# Side-chain swaps in a minibinder against an HxlR-type protein

The binder covers a largely helical surface of its target, a bacterial HTH hxlR-type domain-containing protein. Leucines and other nonpolar side chains make up much of this surface, with arginines and acidic residues among them.

Target sequence: MTTADTTMTRLADWAGDLDACPVRQVLDRIGDRWSLLLLLTLKDAPQRFNALGRAVPDISRRMLSTTLKTLEADGLIWRSVEATTPPAVTYGLTPRGLSLIDALGPLMEWAITQTPAILADRRRAG

Starting binder, 66 residues: HDHGGGGLSADERRYLRLMLRVYIFMFFVAMLYYERTKSPKKREMYARQMAEIEAEIQDVIAALQQ

Here is the predicted structure of the unmutated complex.
Amino acid sequence: MTTADTTMTRLADWAGDLDACPVRQVLDRIGDRWSLLLLLTLKDAPQRFNALGRAVPDISRRMLSTTLKTLEADGLIWRSVEATTPPAVTYGLTPRGLSLIDALGPLMEWAITQTPAILADRRRAG
Amino acid sequence: HDHGGGGLSADERRYLRLMLRVYIFMFFVAMLYYERTKSPKKREMYARQMAEIEAEIQDVIAALQQ
Repeated sequence: MTTADTTMTRLADWAGDLDACPVRQVLDRIGDRWSLLLLLTLKDAPQRFNALGRAVPDISRRMLSTTLKTLEADGLIWRSVEATTPPAVTYGLTPRGLSLIDALGPLMEWAITQTPAILADRRRAG
Repeated sequence: HDHGGGGLSADERRYLRLMLRVYIFMFFVAMLYYERTKSPKKREMYARQMAEIEAEIQDVIAALQQ
């Protein structure tokens, strides 16, 4: 039990609305398929725009561009323009983005392990 | 050449495994929202999202079992 636990309880109580909860806001942000796929793809190495499109082949170029802008605005990725011919745009995780993915990994593994049992319990409860 | 009917490349298998992890997590998040929402309309929306994600999970599993 930590000060963070007490703080999160107080924030939820103060808001009175679970939609305003900071933990929920983070989950809403990373519960988007494209955001999570791109962040996880960038964990291994920075990538060019077209390389990201190839690594996540189901994403449209419009959605790729829109999602990258959102992630950059959240401070989760950085964008760098290299002075090449033609210019190349590269994306990578910021320290904030990396720390988020590191924190998320154990939760994802827990969810993968536990979700079948949770679903079974829910079916019994009705 | 003789590809044997289109086995998955290492990159394709890695992407599908990544997709599977992402979809299972998204299902878990939708389920949490389903449990916590007080809105009947949002509850129905989350139930639909869960069903759609489950279908995507099944498709990915089938692709990985080739």

All structures and binding effects described here are predictions, not measurements.

The binder has two helices, and the first supplies most of the contacts. Each variant is built on the best design so far, the baseline, and compared with it. Swaps are always in the binder.

## Phe27 to Leu and Glu35 to Asp

At first pass, Phe27 to Leu with Glu35 to Asp seems to help predicted binding. Both first-helix positions keep their partners with smaller side chains: Leu27 rests against target Thr115 and Leu119, and Asp35 pairs with target Arg122.

Binder Phe28 gains contact with target Leu107 and Thr115, and binder Tyr15 gains a hydrogen bond to target Asp58, while binder Phe25 loses target Leu104. The helix may settle better, though this variant cannot credit either swap alone. Both carry forward.

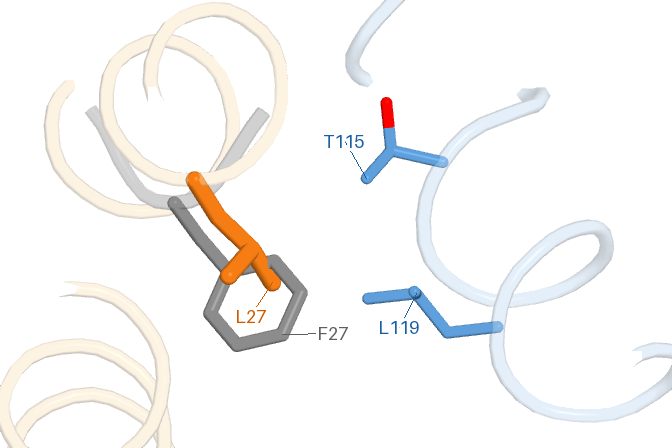
Phe27 to Leu beside target Thr115 and Leu119, with the old side chain gray, the new one orange and target residues blue. Each close-up shows one of several predicted models, with close polar atoms joined by dashes; the text goes by what most predictions agree on, which may be fewer bonds.

## Tyr33 to Ile and Arg36 to Thr

The computed binding outlook for Tyr33 to Ile with Arg36 to Thr is likely neutral. Isoleucine still lies against target Arg24 but cannot make tyrosine's hydrogen bond to its backbone. The shorter Thr36 only grazes target Leu18, where arginine made fuller contact. Added contacts from binder Phe25 and Met26 may compensate. The baseline stands.

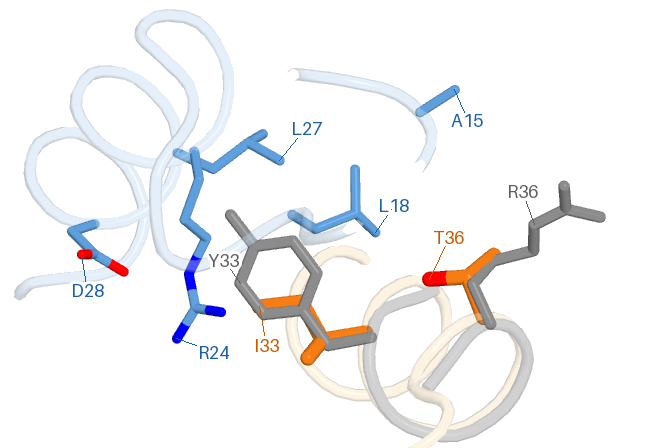
Tyr33 to Ile and Arg36 to Thr, with target Ala15, Leu18, Arg24, Leu27 and Asp28.

## Val29 to Leu

The Val29 to Leu swap enhances predicted affinity for the target. Valine, in the first helix, just reaches target Leu27. Leucine also brushes target Gly31, and binder Met26 gains contact with target Asp32. One extra carbon may fill the space better without burying a polar group. Leu29 joins the baseline.

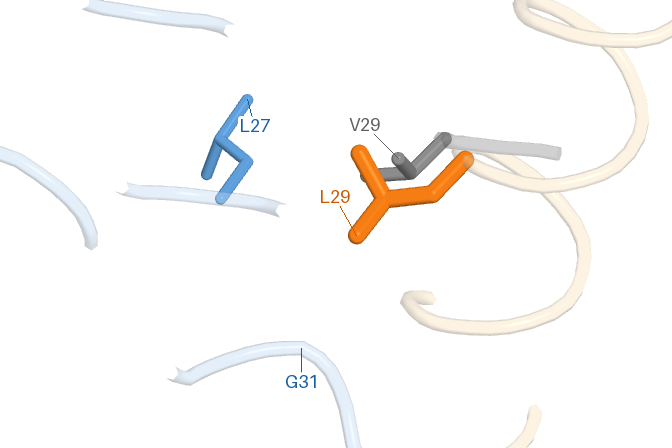
Val29 to Leu beside target Leu27 and Gly31.

## Leu18 to Ser

The binder is next modified through Leu18 to Ser, and its modelled affinity falls. Leucine nestles against target Leu37 and Leu40, whereas small, polar serine hardly reaches Leu37. The likely cost is lost hydrophobic packing, so Leu18 stays.

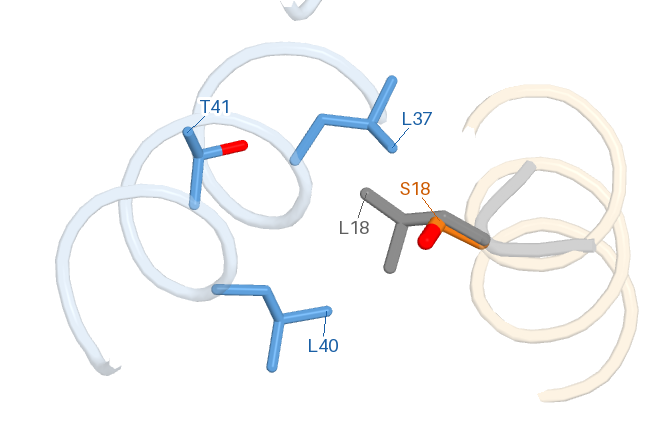
Leu18 to Ser beside target Leu37, Leu40 and Thr41.

## Arg21 to Met and Tyr46 to Thr

Predicted affinity for the variant with Arg21 to Met and Tyr46 to Thr goes down. Methionine preserves contact with target Ile112 but has no charge for the salt bridge to target Glu109. On the second helix, Thr46 loses tyrosine's hydrogen bond to target Arg24. A hydrogen bond from binder Tyr33 to target Asp28 also disappears. Any of these polar losses could matter, and neither swap is kept.

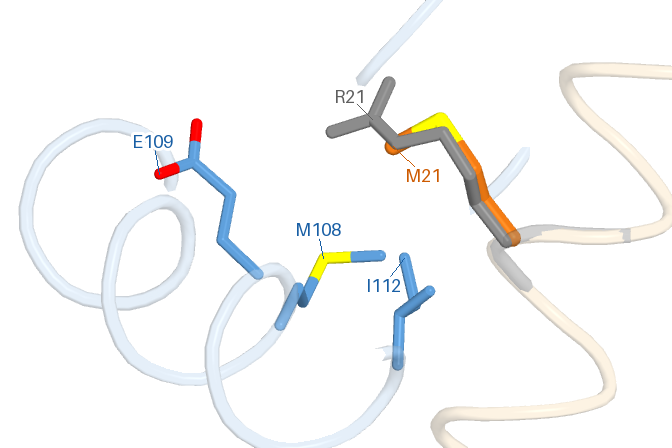
Arg21 to Met beside target Met108, Glu109 and Ile112.

## Met31 to Arg

For Met31 to Arg, we'd expect weaker binding than the baseline's. Methionine lies across target Ile118, Leu119 and Arg122, while arginine only skims target Asp121. Binder Leu27 and Phe28 also lose contacts. A positive charge probably suits this greasy patch poorly, especially next to another arginine. Met31 stays.

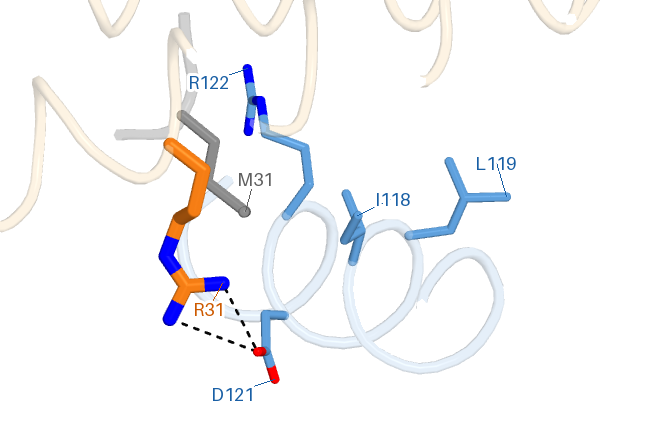
Met31 to Arg among target Ile118, Leu119, Asp121 and Arg122.

## Tyr23 to Leu and Gln65 to Ala

On a quick look, Tyr23 to Leu with Gln65 to Ala seems to help modelled binding. Leucine gives up tyrosine's hydrogen bond and most of its contact with target Arg33, but that arginine now forms a salt bridge with binder Glu56. Binder Met19 also gains contact with target Leu37.

Removing the ring may free the arginine for a charged partner. Position 65 has no lasting target contact in either form, although its contribution cannot be excluded. Both swaps enter the baseline.

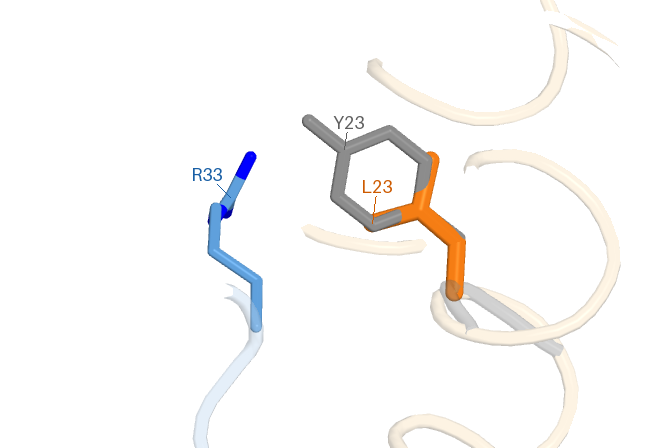
Tyr23 to Leu beside target Arg33.

## Gly7 to Pro

The predicted binding outlook for Gly7 to Pro is likely neutral. Proline restricts a backbone that glycine leaves flexible, but neither engages the target from this loop. The baseline is unchanged.

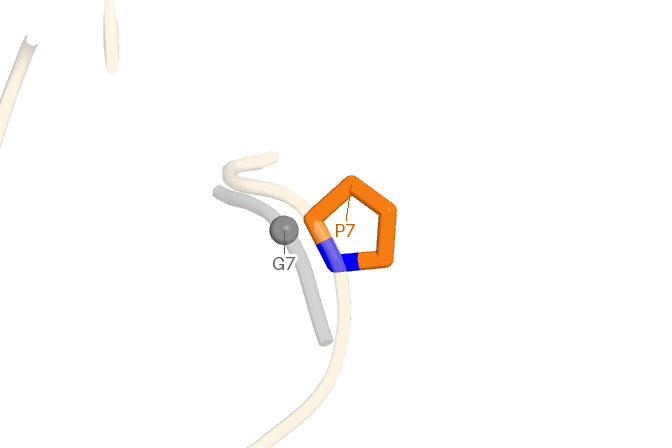
Gly7 to Pro, with no target residue near enough to draw.

## Val22 to Tyr and Ile24 to Leu

Swapping Val22 to Tyr and Ile24 to Leu sharply reduces predicted affinity. Valine fits against target Arg33, Leu36 and Leu37. Tyrosine keeps both leucine contacts and hydrogen-bonds to the Arg33 backbone, while binder Met26 loses contact with that arginine. Position 24 meets target Ile112 either way.

The contacts do not explain so large a drop. Crowding by the ring is plausible, but the swaps are not separated. Both are dropped.

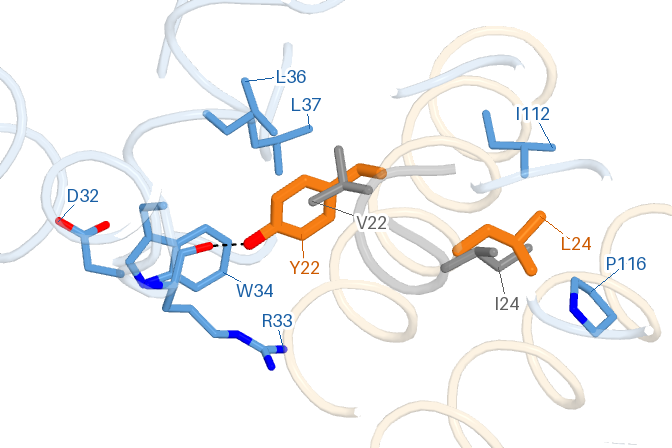
Val22 to Tyr and Ile24 to Leu, with target residues including Arg33, Leu36, Leu37 and Ile112.

## Leu29 to Tyr

With the binder modified through Leu29 to Tyr, computed affinity falls. Tyrosine presses more fully against target Leu27 and Gly31 and adds hydrogen bonds to target Asp28 and the Leu27 backbone. These gains do not account for the result. Fitting the ring in, or stripping water from its hydroxyl, may cost more than they return. Leu29 remains.

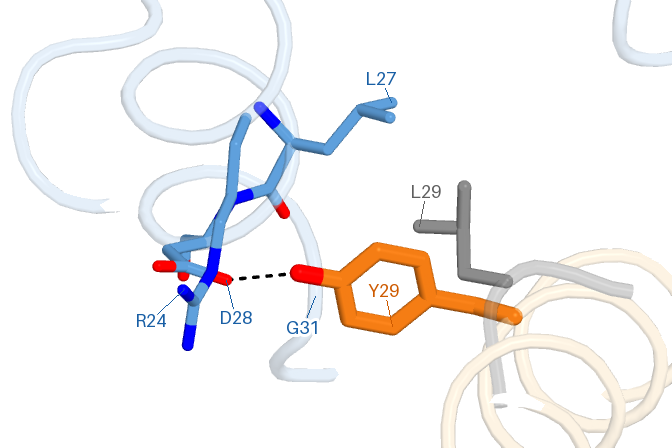
Leu29 to Tyr among target Arg24, Leu27, Asp28 and Gly31.

## Asp2 to Asn

Predicted affinity for Asp2 to Asn stays about the same. The swap removes a charge from the binder's N-terminal loop, where neither residue has a steady target partner. It is not adopted.

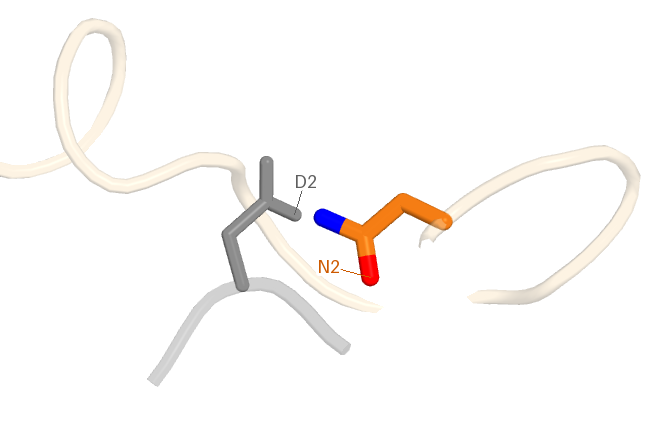
Asp2 to Asn, with the old binder overlaid on the new pose and no target residue close enough to show.

## Tyr15 to Arg and Leu27 to Tyr

For Tyr15 to Arg with Leu27 to Tyr, we'd expect far weaker binding than the baseline's. Tyr15 covers target Leu37 and the loop from Val56 to Asp58, hydrogen-bonding to the aspartate. Arginine trades all this for contact with target Ala55.

Tyr27 still meets target Thr115 and Leu119, but binder Phe28 loses Thr115. Lost loop coverage and added bulk at 27 may both contribute. The baseline stands.

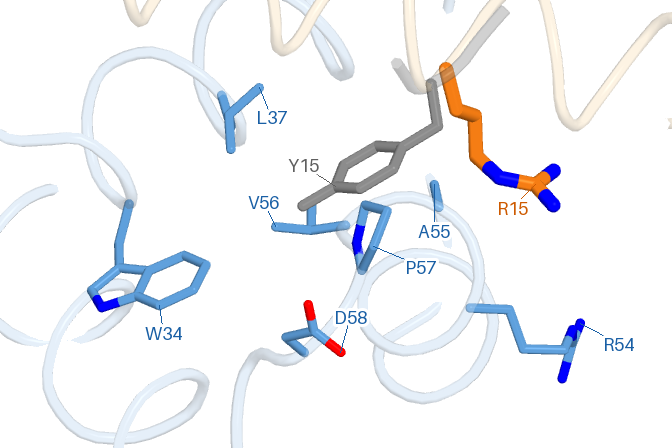
Tyr15 to Arg near target Trp34, Leu37 and Arg54 through Asp58.

## Leu23 to Ile and Glu56 to Lys

At first pass, Leu23 to Ile with Glu56 to Lys seems to hurt predicted binding badly. Either side chain at 23 only brushes target Arg33. On the second helix, however, a salt bridge to that arginine gives way to two neighboring positive charges. Repulsion in place of attraction is the likelier cause, though it is not tested alone. Neither swap is kept.

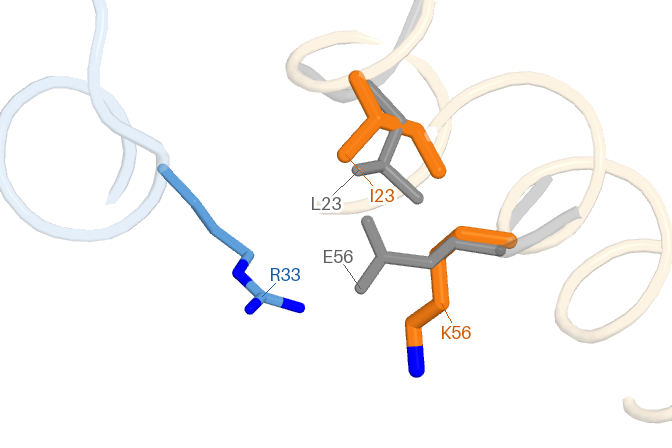
Glu56 to Lys and Leu23 to Ile around target Arg33.

## Arg43 to Lys

The modelled binding outlook for Arg43 to Lys is likely neutral. This second-helix position keeps its positive charge and has no persistent target contact before or after. Arg43 stays.

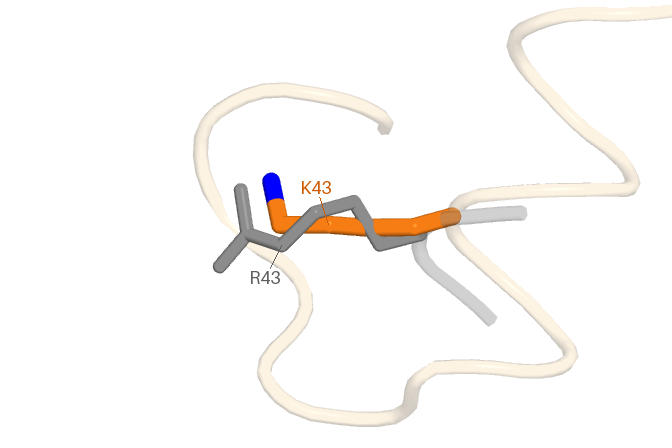
Arg43 to Lys, with no target residue within drawing range.

## Tyr33 to Trp and Asp35 to Asn

Swapping Tyr33 to Trp and Asp35 to Asn reduces computed affinity. Tryptophan keeps contact with target Arg24 and extends to target Leu27. Asparagine, similar to aspartate in size but uncharged, loses the salt bridge to target Arg122, and binder Phe28 slips off target Thr115. These losses may outweigh the larger ring's packing. Both swaps are discarded.

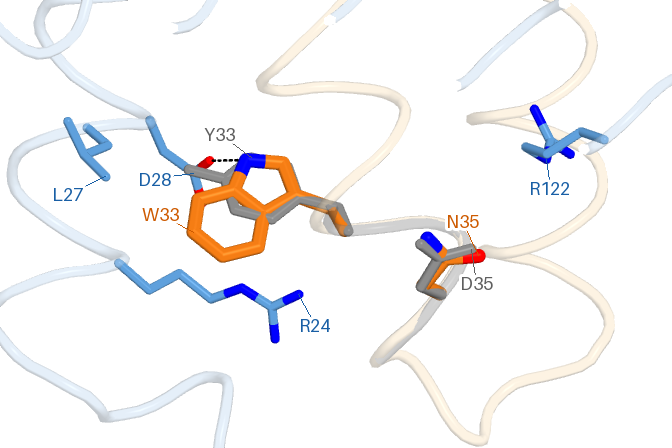
Tyr33 to Trp and Asp35 to Asn, with target Arg24, Leu27, Asp28 and Arg122.

## Lys42 to Leu

When the binder is modified through Lys42 to Leu, its predicted affinity holds steady. The salt bridge from the second helix to target Asp19 vanishes with no replacement. It may be worth little because water competes for both charges. The baseline keeps Lys42.

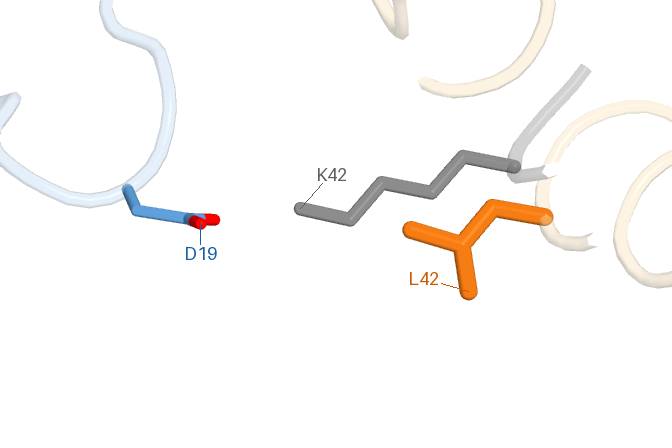
Lys42 to Leu near target Asp19.

## Tyr33 to Lys

Predicted affinity for Tyr33 to Lys stays roughly level. Ring contact with target Arg24 is exchanged for a salt bridge to target Asp28, apparently an even trade. Tyr33 remains.

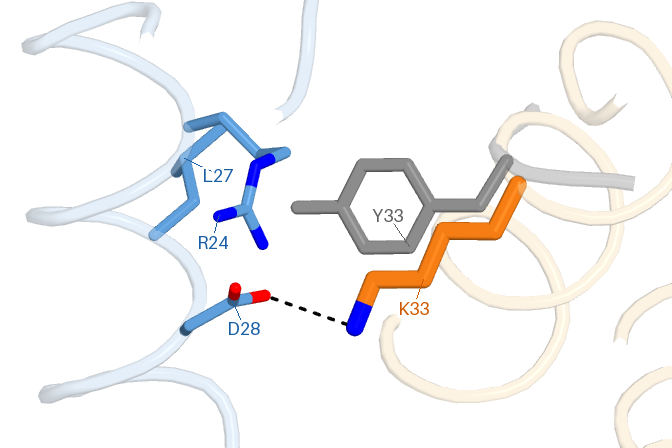
Tyr33 to Lys beside target Arg24, Leu27 and Asp28.

## Asp35 to Glu

For Asp35 to Glu, we'd expect weaker binding than the baseline's. Glutamate keeps the salt bridge to target Arg122 and also lies against it, but binder Phe28 loses target Leu107. This reversal isolates position 35 and favors the shorter acid, perhaps because it holds the charge pair while letting nearby packing settle. Asp35 stays.

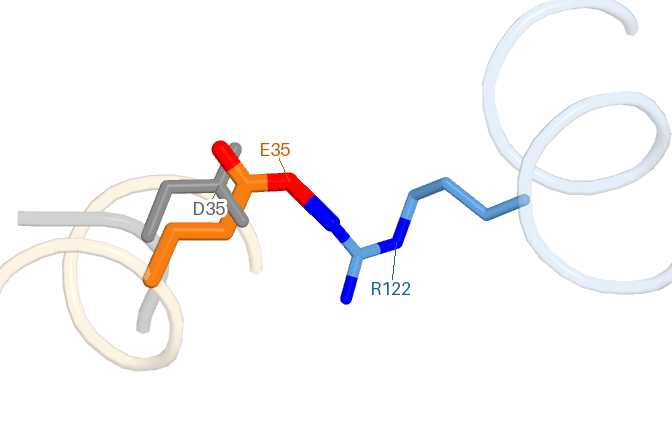
Asp35 to Glu beside target Arg122.

## The resulting design

The best design carries Tyr23 to Leu, Phe27 to Leu, Val29 to Leu, Glu35 to Asp and Gln65 to Ala. It is predicted to bind far better than the starting design, and its interface is modelled with confidence.

Final sequence: HDHGGGGLSADERRYLRLMLRVLIFMLFLAMLYYDRTKSPKKREMYARQMAEIEAEIQDVIAALAQ

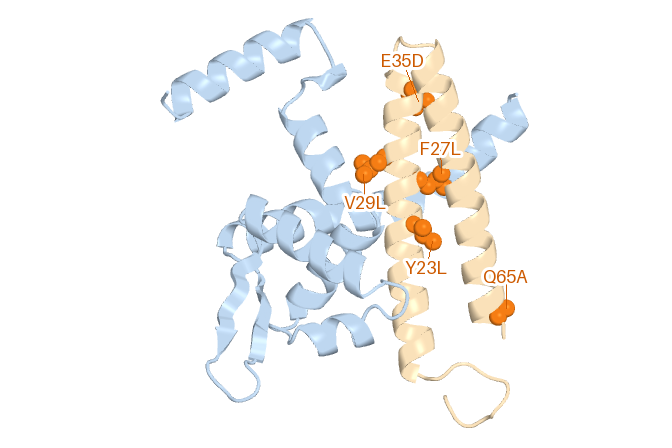
The final complex, with the target pale blue, the binder pale orange and side chains that differ from the start as orange spheres.

## What this target wants from a binder

The predictions favor a nonpolar face along the binder's first helix. Binder Leu18, Met19 and Val22 cover the region around target Leu37, while binder Tyr15 caps the adjacent loop. Binder Phe25, Leu27, Phe28 and Met31 follow the target from Leu107 to Leu119. Single swaps support hydrophobic side chains at 18 and 31, and leucine over valine or tyrosine at 29. Paired swaps suggest, less directly, valine at 22 and leucine at 23 and 27.

Around that face, the predictions favor complementary charges: a short acid at binder position 35 for target Arg122 and, on evidence from paired swaps, binder Glu56 for target Arg33 and binder Arg21 for target Glu109. Binder positions 2, 7, 42 and 43 tolerate the swaps tried, and 33 accepts lysine or, alongside Thr36, isoleucine.

The models argue against serine or arginine in place of the nonpolar anchors, a positive charge facing target Arg33, and larger rings where compact side chains already fit, even when those rings add hydrogen bonds.